# Nanobody design against flagellar assembly factor FliW

The target was the flagellar assembly factor FliW from Campylobacterota.

Target sequence: MQYQVKSTILGFESVECVELNEIDELFSTLRSCDGSVSFTLVNPYALREYSFNLPIAVRVLLDINEDSKVMVYNIAVIQDPLDESCINFLAPLIFNQDNATMAQAVLDVKNHPGLGLAEPIKKFKA

Starting nanobody, numbered sequentially along the chain: QVQLQESGGGLVQAGDSLRLSCTTSGSTSGIYLMGWFRQAPGEEREFGASIVSRDFIDYADSVKGRFTISRDNAKNTVYLQMNSLKAEDTAVYYCAAGRYGLELRLSSVKYWGQGTQVTVSS

Backbone model:
């Protein structure tokens, strides 16, 4: 499914359209619509308890209300072995399925002390 | 509520194969970690296998190489393919579900199935 980018993905400001494709319960791909940029995404809810304060600016940009169908993914930097791949939990990607819009939210570290910028997947072994 | 229903247990000969199924029903939102435990008579329930995705699967040493766990999300079903069965594999097999994480531990199981008997005769 394609989404319009309403707030830039850090380091990739020219990307205005993305396509989200699920691989499995844990991984998805996010590709720019012209195919020039690709991201690997992780479903945080498969790994950990995950909650955050969505910045009001992002809620407004994506037109999110209590009935919105919202998806949350985190960008991962893939490593070998795969469980060394690192996840940025402080900059989730927010997707509103109802209007096909998405944005990257940048979370305040002070209000989210349990979230890290580069947490390896293997950390979530119970 | 989440409900887990096992099927596929039975009586087999040593060296045979058997496939267990576990179908999930109810409110399954937020349930990502699935697996199997087993309990032999007079013993404690022990871990067998768990799956989050095909890239994050865990096996107990006693079944590694003989058992294969898989899932089919379209059918809300987790499978345990048991090959080269031994008498020591005789147990009640329980489907188990946890919310998240890479390892399914006894303490992290949120939901249990009723169990299905597997008996391996020599």
């Amino acid at each position: 499914m394609q989404y319009q980018v309403k707030s830039t993905i850090l380091g990739f400001e020219s990307v205005e359209c993305v396509e989200l494709n699920e691989i499995d319960e844990l991984f998805s791909t996010l590709r720019s619509c012209d195919g020039s940029v690709s991201f690997t995404l992780v479903n945080p809810y498969a790994l950990r308890e995950y909650s955050f304060n969505l910045p009001i600016a992002v809620r407004v940009l994506l037109d999110i209300n209590e009935d919105s169908k919202v998806m949350v993914y985190n960008i991962a930097v893939i490593q070998d072995p795969l469980d060394e791949s690192c996840i940025n939990f402080l900059a989730p990607l927010i997707f509103n399925q109802d209007n096909a819009t998405m944005a990257q939210a940048v979370l305040d570290v002070k209000n989210h002390p349990g979230l890290g910028l580069a947490e390896p997947i293997k950390k979530f072994k119970a | 509520q989440v409900q887990l229903q096992e099927s596929g247990g039975g009586l087999v000969q040593a060296g045979d194969s058997l496939r267990l199924s576990c179908t999930t029903s109810g409110s399954t939102s937020g349930i990502y970690l699935m697996g199997w435990f087993r309990q032999a008579p007079g013993e404690e329930r022990e871990f067998g296998a768990s799956i989050v995705s095909r890239d994050f699967i865990d096996y107990a040493d006693s079944v590694k190489g003989r058992f294969t766990i898989s899932r089919d999300n379209a059918k809300n079903t987790v499978y345990l393919q048991m090959n080269s069965l031994k008498a020591e594999d005789t147990a009640v097999y329980y489907c188990a579900a946890g919310r998240y994480g890479l390892e399914l531990r006894l303490s992290s199981v949120k939901y249990w199935g009723q169990g299905t008997q597997v008996t391996v005769s020599s």

All structures and changes in binding were computed predictions, and none was checked by experiment.

## CDR3 and the neighbouring loops

Round 1 changed E to F at position 103 of the binder. The variant was predicted to bind far worse than the starting design. E103, in CDR3, had rested against the target's K125. The variant could not be placed reliably on the target, perhaps because the ring was too bulky.

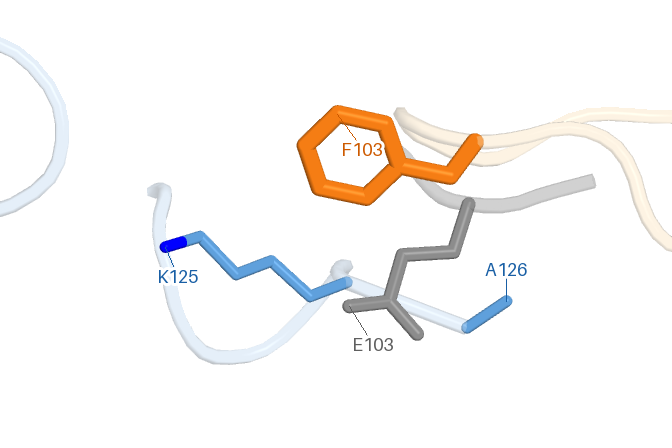
E to F at position 103 near target K125 and A126, with the old side chain gray, the new one orange and target residues blue. Each close-up shows one of several predicted models, with close polar atoms joined by dashes; the discussion ignores those that don't recur across predictions.

Round 2 changed D to G at position 55, E to Q at 103 and R to H at 105. With these, the binder was expected to bind far less tightly. D55, in CDR2, had touched target L82, and R105 had hydrogen-bonded to the backbone of target A126. No dependable complex emerged, and no single substitution could be blamed.

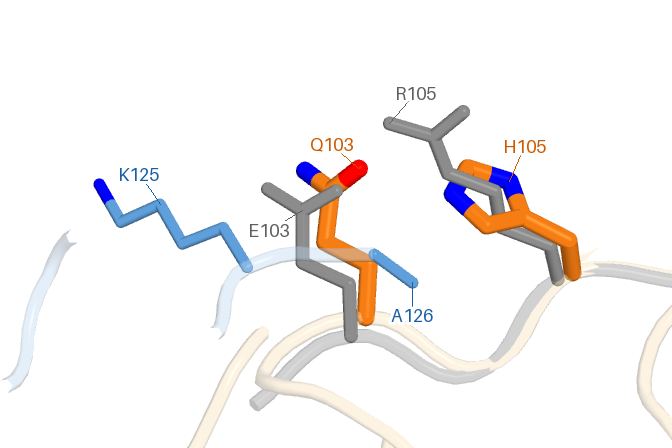
R to H at 105 and E to Q at 103, overlaid on the earlier pose near target K125 and A126.

Round 3 changed Y to G at position 32, V to I at 52 and G to F at 101. The predicted effect on affinity was severely detrimental. Y32, in CDR1, had lain against target Y45 and A46, V52 had only grazed the target, and G101 had formed a backbone hydrogen bond with A46. The new pose was uncertain, but losing one ring and adding another may both have disturbed the fit around A46.

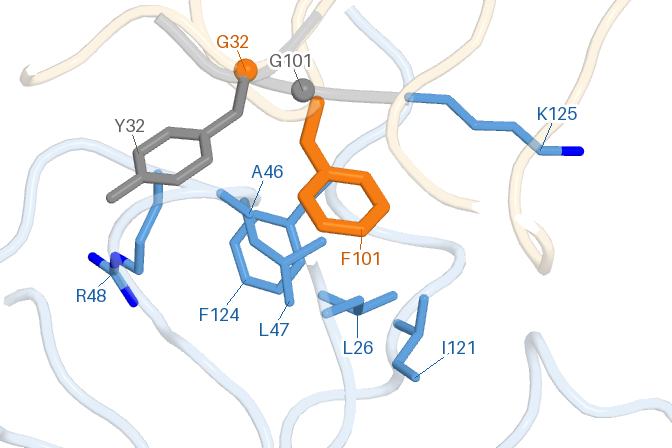
G to F at 101 and Y to G at 32, overlaid on the earlier pose near target A46, L47 and F124.

Round 4 changed E to D at position 103. Against the incumbent, still the starting design, the variant was computed to bind far more weakly. It had no reliable pose despite keeping the negative charge, which suggested that charge alone did not sustain the contact with target K125.

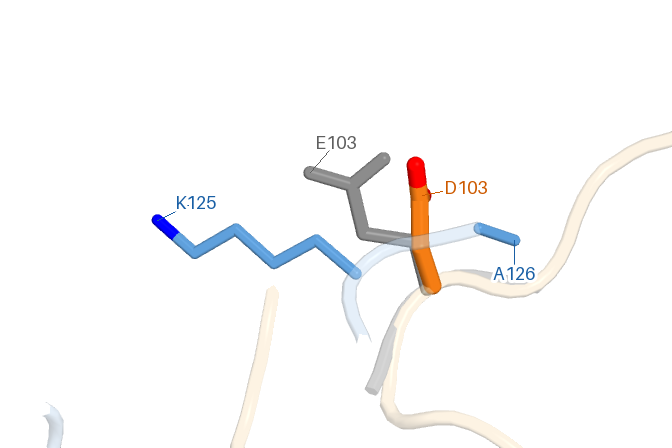
E to D at 103, overlaid on the earlier pose beside target K125 and A126.

Round 5 changed G to L at position 101. The variant was a far worse predicted binder than the incumbent, with no settled placement. Glycine lets a backbone approach closely and bend unusually, and the hydrogen bond to target A46 probably depended on that.

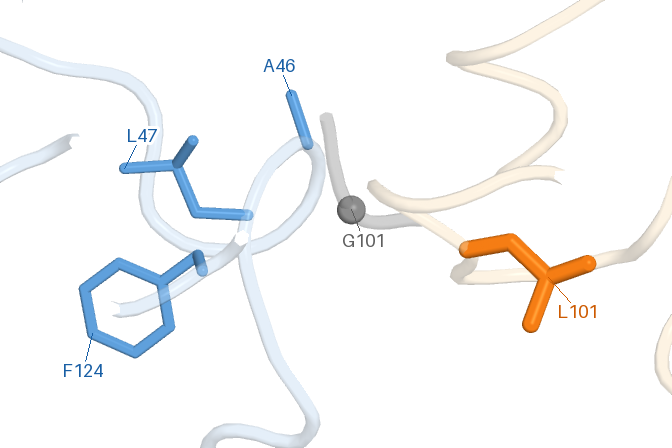
G to L at 101, overlaid on the earlier pose near target A46, L47 and F124.

Round 6 changed E to V at position 103. The variant was predicted to bind better and became the incumbent. V103 kept the contact with target K125, while the binder's R105 stopped resting against A126. The contacts did not explain the gain, though a compact nonpolar group may suit the hydrocarbon stretch of that lysine.

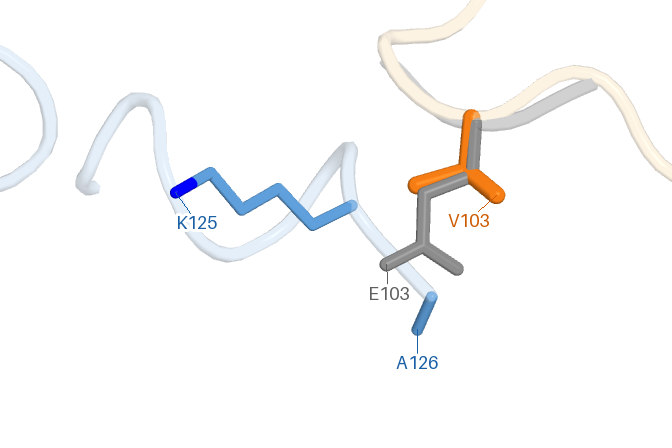
E to V at 103 beside target K125 and A126.

## CDR2 and the centre of CDR3

Round 7 changed D to L at position 55. With leucine, the binder was expected to bind less tightly. The substitution removed a negative charge near target D24, kept contact with L82 and reached F27. The binder's S53 also gained a hydrogen bond to D24. These apparently helpful changes left the decline unexplained.

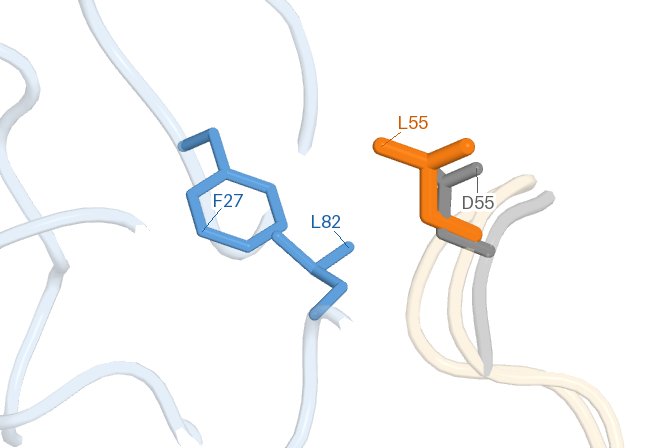
D to L at 55 beside target F27 and L82.

Round 8 changed Y to F at position 100, G to I at 101 and L to E at 102. The computed effect on affinity was strongly detrimental. Y100 had lain along target A46 to E49. L102 had nestled against target L47, I121, F124 and K125, with a backbone hydrogen bond to F124. The variant's pose was unresolved, and both crowding at 101 and charge at 102 were plausible causes.

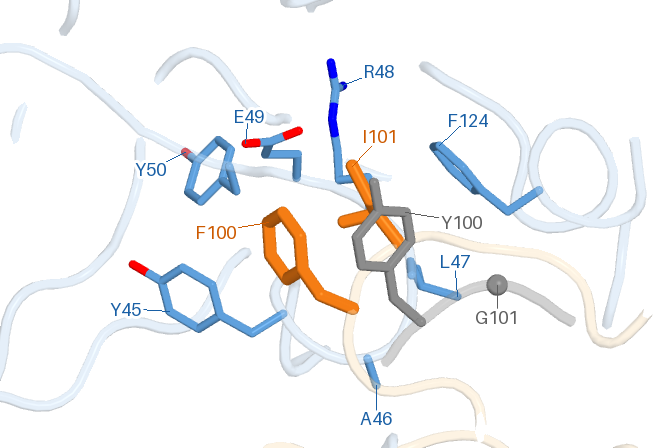
Y to F at 100 and G to I at 101, overlaid on the earlier pose near target A46 to E49.

Round 9 changed R to K at position 54, F to Y at 56 and I to A at 57. Compared with the incumbent, the variant was predicted to bind more tightly, and all three were carried forward. F56 had sat among target L26, F27, L82, D83 and I121. Y56 stayed there, reached K125 and hydrogen-bonded to D83. K54 only brushed target D24, and position 57 made no lasting contact before or after. Elsewhere, the binder's R105 gained a hydrogen bond to the target's K125 backbone. The tyrosine hydroxyl was a plausible contributor, but was not tested alone.

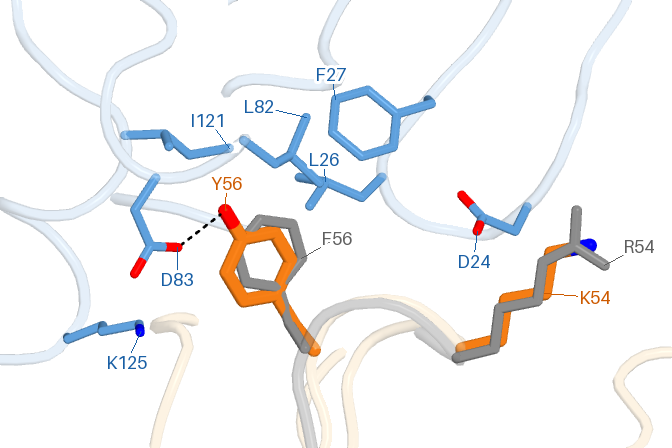
F to Y at 56 and R to K at 54 near target D24, F27, L82 and D83.

Round 10 changed V to Y at position 52, G to R at 101 and V to T at 103. The variant was modelled as a much worse binder than the incumbent and had no trustworthy pose. It put a ring where V52 had skimmed target E25 and A46, and a polar group beside K125. Losing G101 might have been enough, as in round 5.

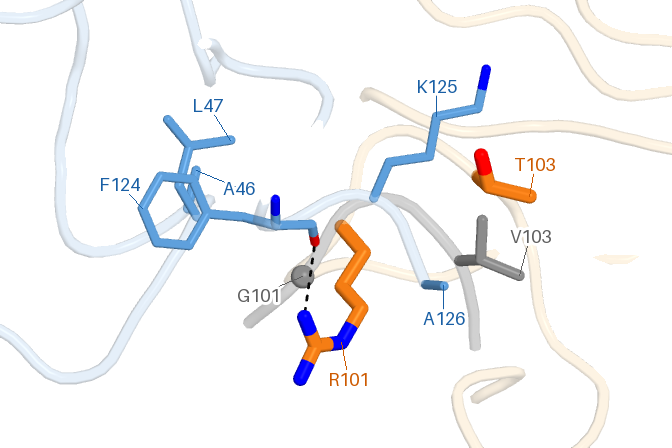
G to R at 101 and V to T at 103 near target A46, F124 and K125.

Round 11 changed L to D at position 102. The variant was predicted to bind far worse and could not be positioned with confidence. Leucine had met target L47, I121 and F124, a hydrophobic surface that probably could not compensate for stripping water from a carboxylate.

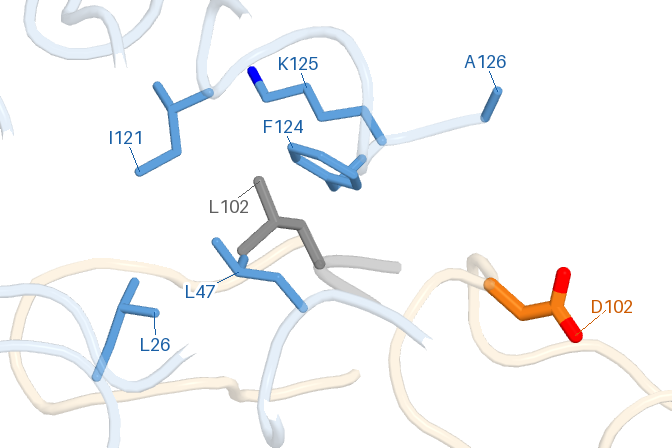
L to D at 102, overlaid on the earlier pose near target L47, I121 and F124.

Round 12 changed Y to R at position 56, V to I at 103 and R to E at 105. With these, the binder was expected to bind much less tightly. All three original residues had contacted target K125, and Y56 had also bonded to D83. With no reliable complex, their contributions could not be separated.

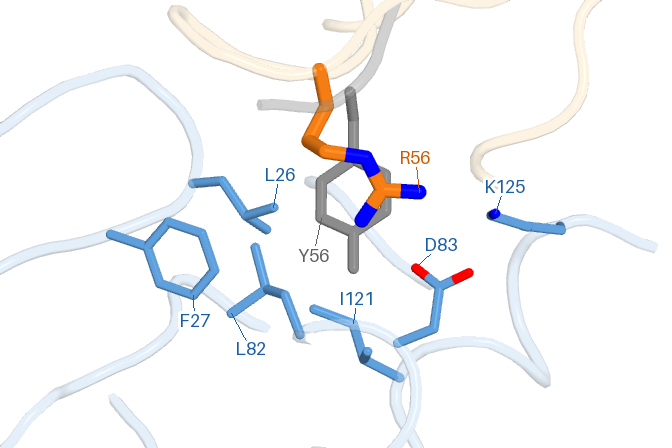
Y to R at 56, overlaid on the earlier pose near target F27, D83 and K125.

Round 13 changed D to Y at position 55, G to S at 101 and L to I at 102. The predicted effect on affinity was heavily detrimental, and the pose was uncertain. D55 had bordered target L82, while G101 and L102 had bonded to the target backbone at A46 and F124. Even modest changes of shape may have strained that part of CDR3.

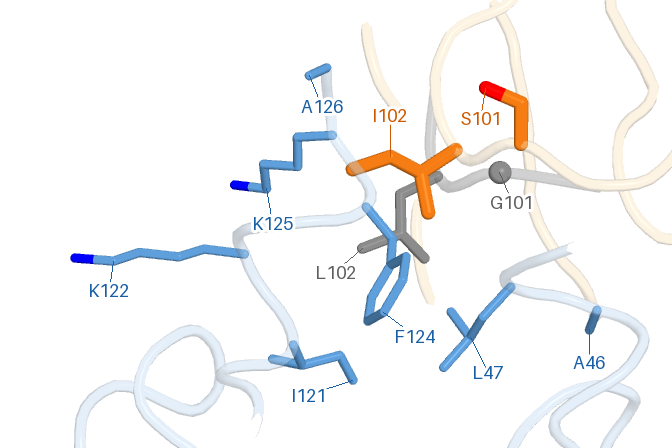
L to I at 102 and G to S at 101, overlaid on the earlier pose near target A46, L47 and F124.

## The faces against target residues 23–27 and 45–49

Round 14 changed Y to T at position 32, Y to D at 56 and Y to F at 100. Set against the incumbent, the variant was computed to bind far more weakly, with no dependable pose. It gave up the ring against target E25, Y45 and A46, and the hydroxyl at 100. It also put an acid where Y56 had bonded to target D83, possibly causing repulsion.

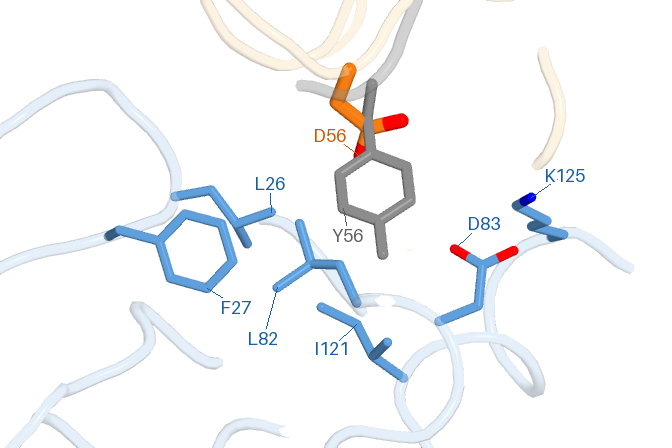
Y to D at 56, overlaid on the earlier pose near target F27, L82 and D83.

Round 15 changed G to R at position 30, D to Y at 55 and Y to R at 100. The variant was a better predicted binder and replaced the incumbent. R100 kept the contacts along target A46 to E49 and added a salt bridge to E49. Y55 leaned on target F27 and removed the like charge near D24, while position 30 still made no lasting contact. The binder's V52 and S53 reached target L26 as Y56 left it, and S53 hydrogen-bonded to D24. Better charge matching may have helped, though round 7 had shown that removing D55 did not guarantee a gain.

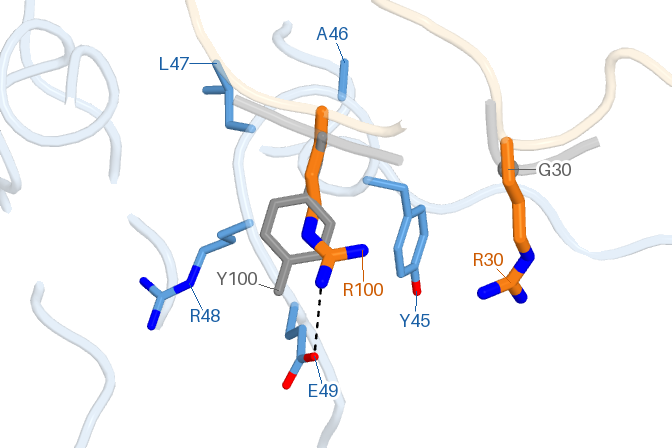
Y to R at 100 and G to R at 30, with target Y45 to E49.

Round 16 changed K to R at position 54, Y to F at 56 and A to I at 57, reversing round 9. The variant was predicted to bind far worse. F56 regained broad hydrophobic contact but could not hydrogen-bond to target D83. The backbone hydrogen bond from position 54 to target D24 faded to a glancing contact, and I57 stayed clear of the target. The binder's V52 and S53 lost touch with L26 and F27, respectively. This supported the round 9 substitutions as a set.

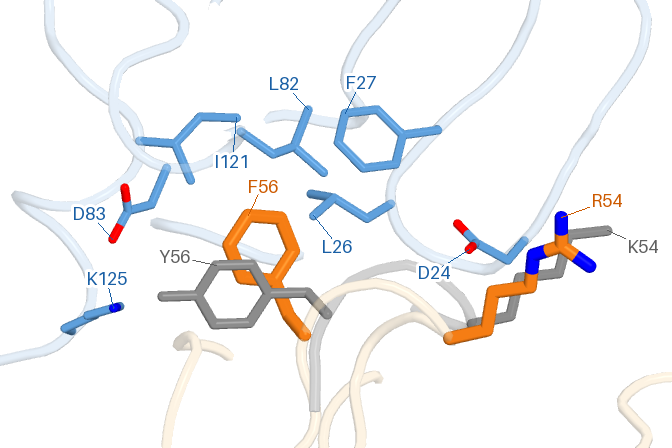
Y to F at 56 and K to R at 54 near target D24, F27 and D83.

Round 17 changed Y to R at position 32, K to R at 54 and Y to L at 55. With these, the binder was expected to bind far less tightly. R32 kept target A46 but lost E25 and Y45. R54 retained the backbone bond to target D24 and added a hydrogen bond to the I23 backbone, while L55 still met F27. The lost ring at 32 was the clearest suspect, though it was not isolated.

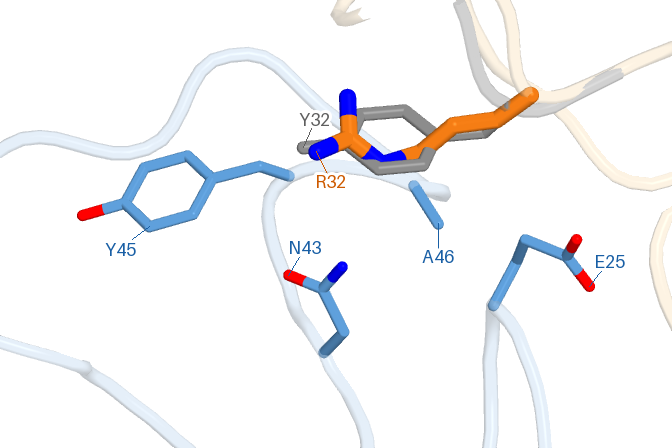
Y to R at 32 near target E25, Y45 and A46.

## The resulting interface

The best design came from round 15 and combined the substitutions of rounds 6, 9 and 15. It had a confidently modelled interface and was predicted to bind far better than the starting nanobody.

Final sequence: QVQLQESGGGLVQAGDSLRLSCTTSGSTSRIYLMGWFRQAPGEEREFGASIVSKYYADYADSVKGRFTISRDNAKNTVYLQMNSLKAEDTAVYYCAAGRRGLVLRLSSVKYWGQGTQVTVSS

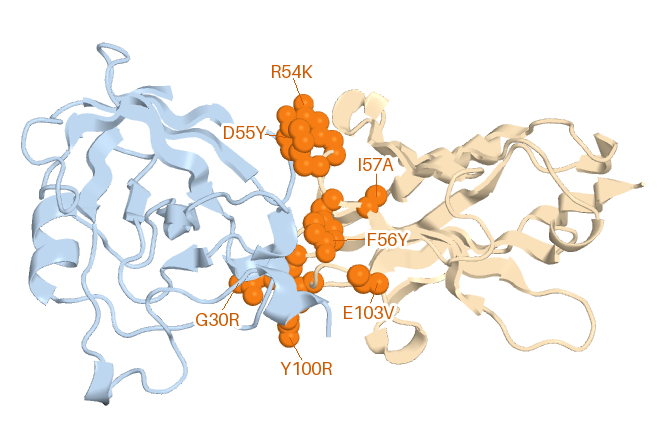
The final complex, with the target pale blue, the binder pale orange and side chains that differ from the start as orange spheres.

In CDR3, the predictions favored glycine at 101 and leucine at 102, which bonded to the target backbone at A46 and F124 and covered the hydrophobic patch around L47 and I121. They favored a compact valine at 103 and, with less direct evidence, arginine at 100 facing target E49 and at 105 reaching the K125 backbone.

Elsewhere, the favored binder kept a ring at 32 against target Y45 and A46, another at 55 against F27, and a tyrosine at 56 bonding to D83. These preferences came from combined substitutions. The binder's S53 and K54 held target D24, and its framework residues R71 and N73, never varied, held E25.

The predictions argued most directly against leucine at 101, aspartate at 102, phenylalanine or aspartate at 103, and leucine at 55. Every variant that replaced G101, L102 or Y32, or put a charge at 56, was predicted to bind far worse.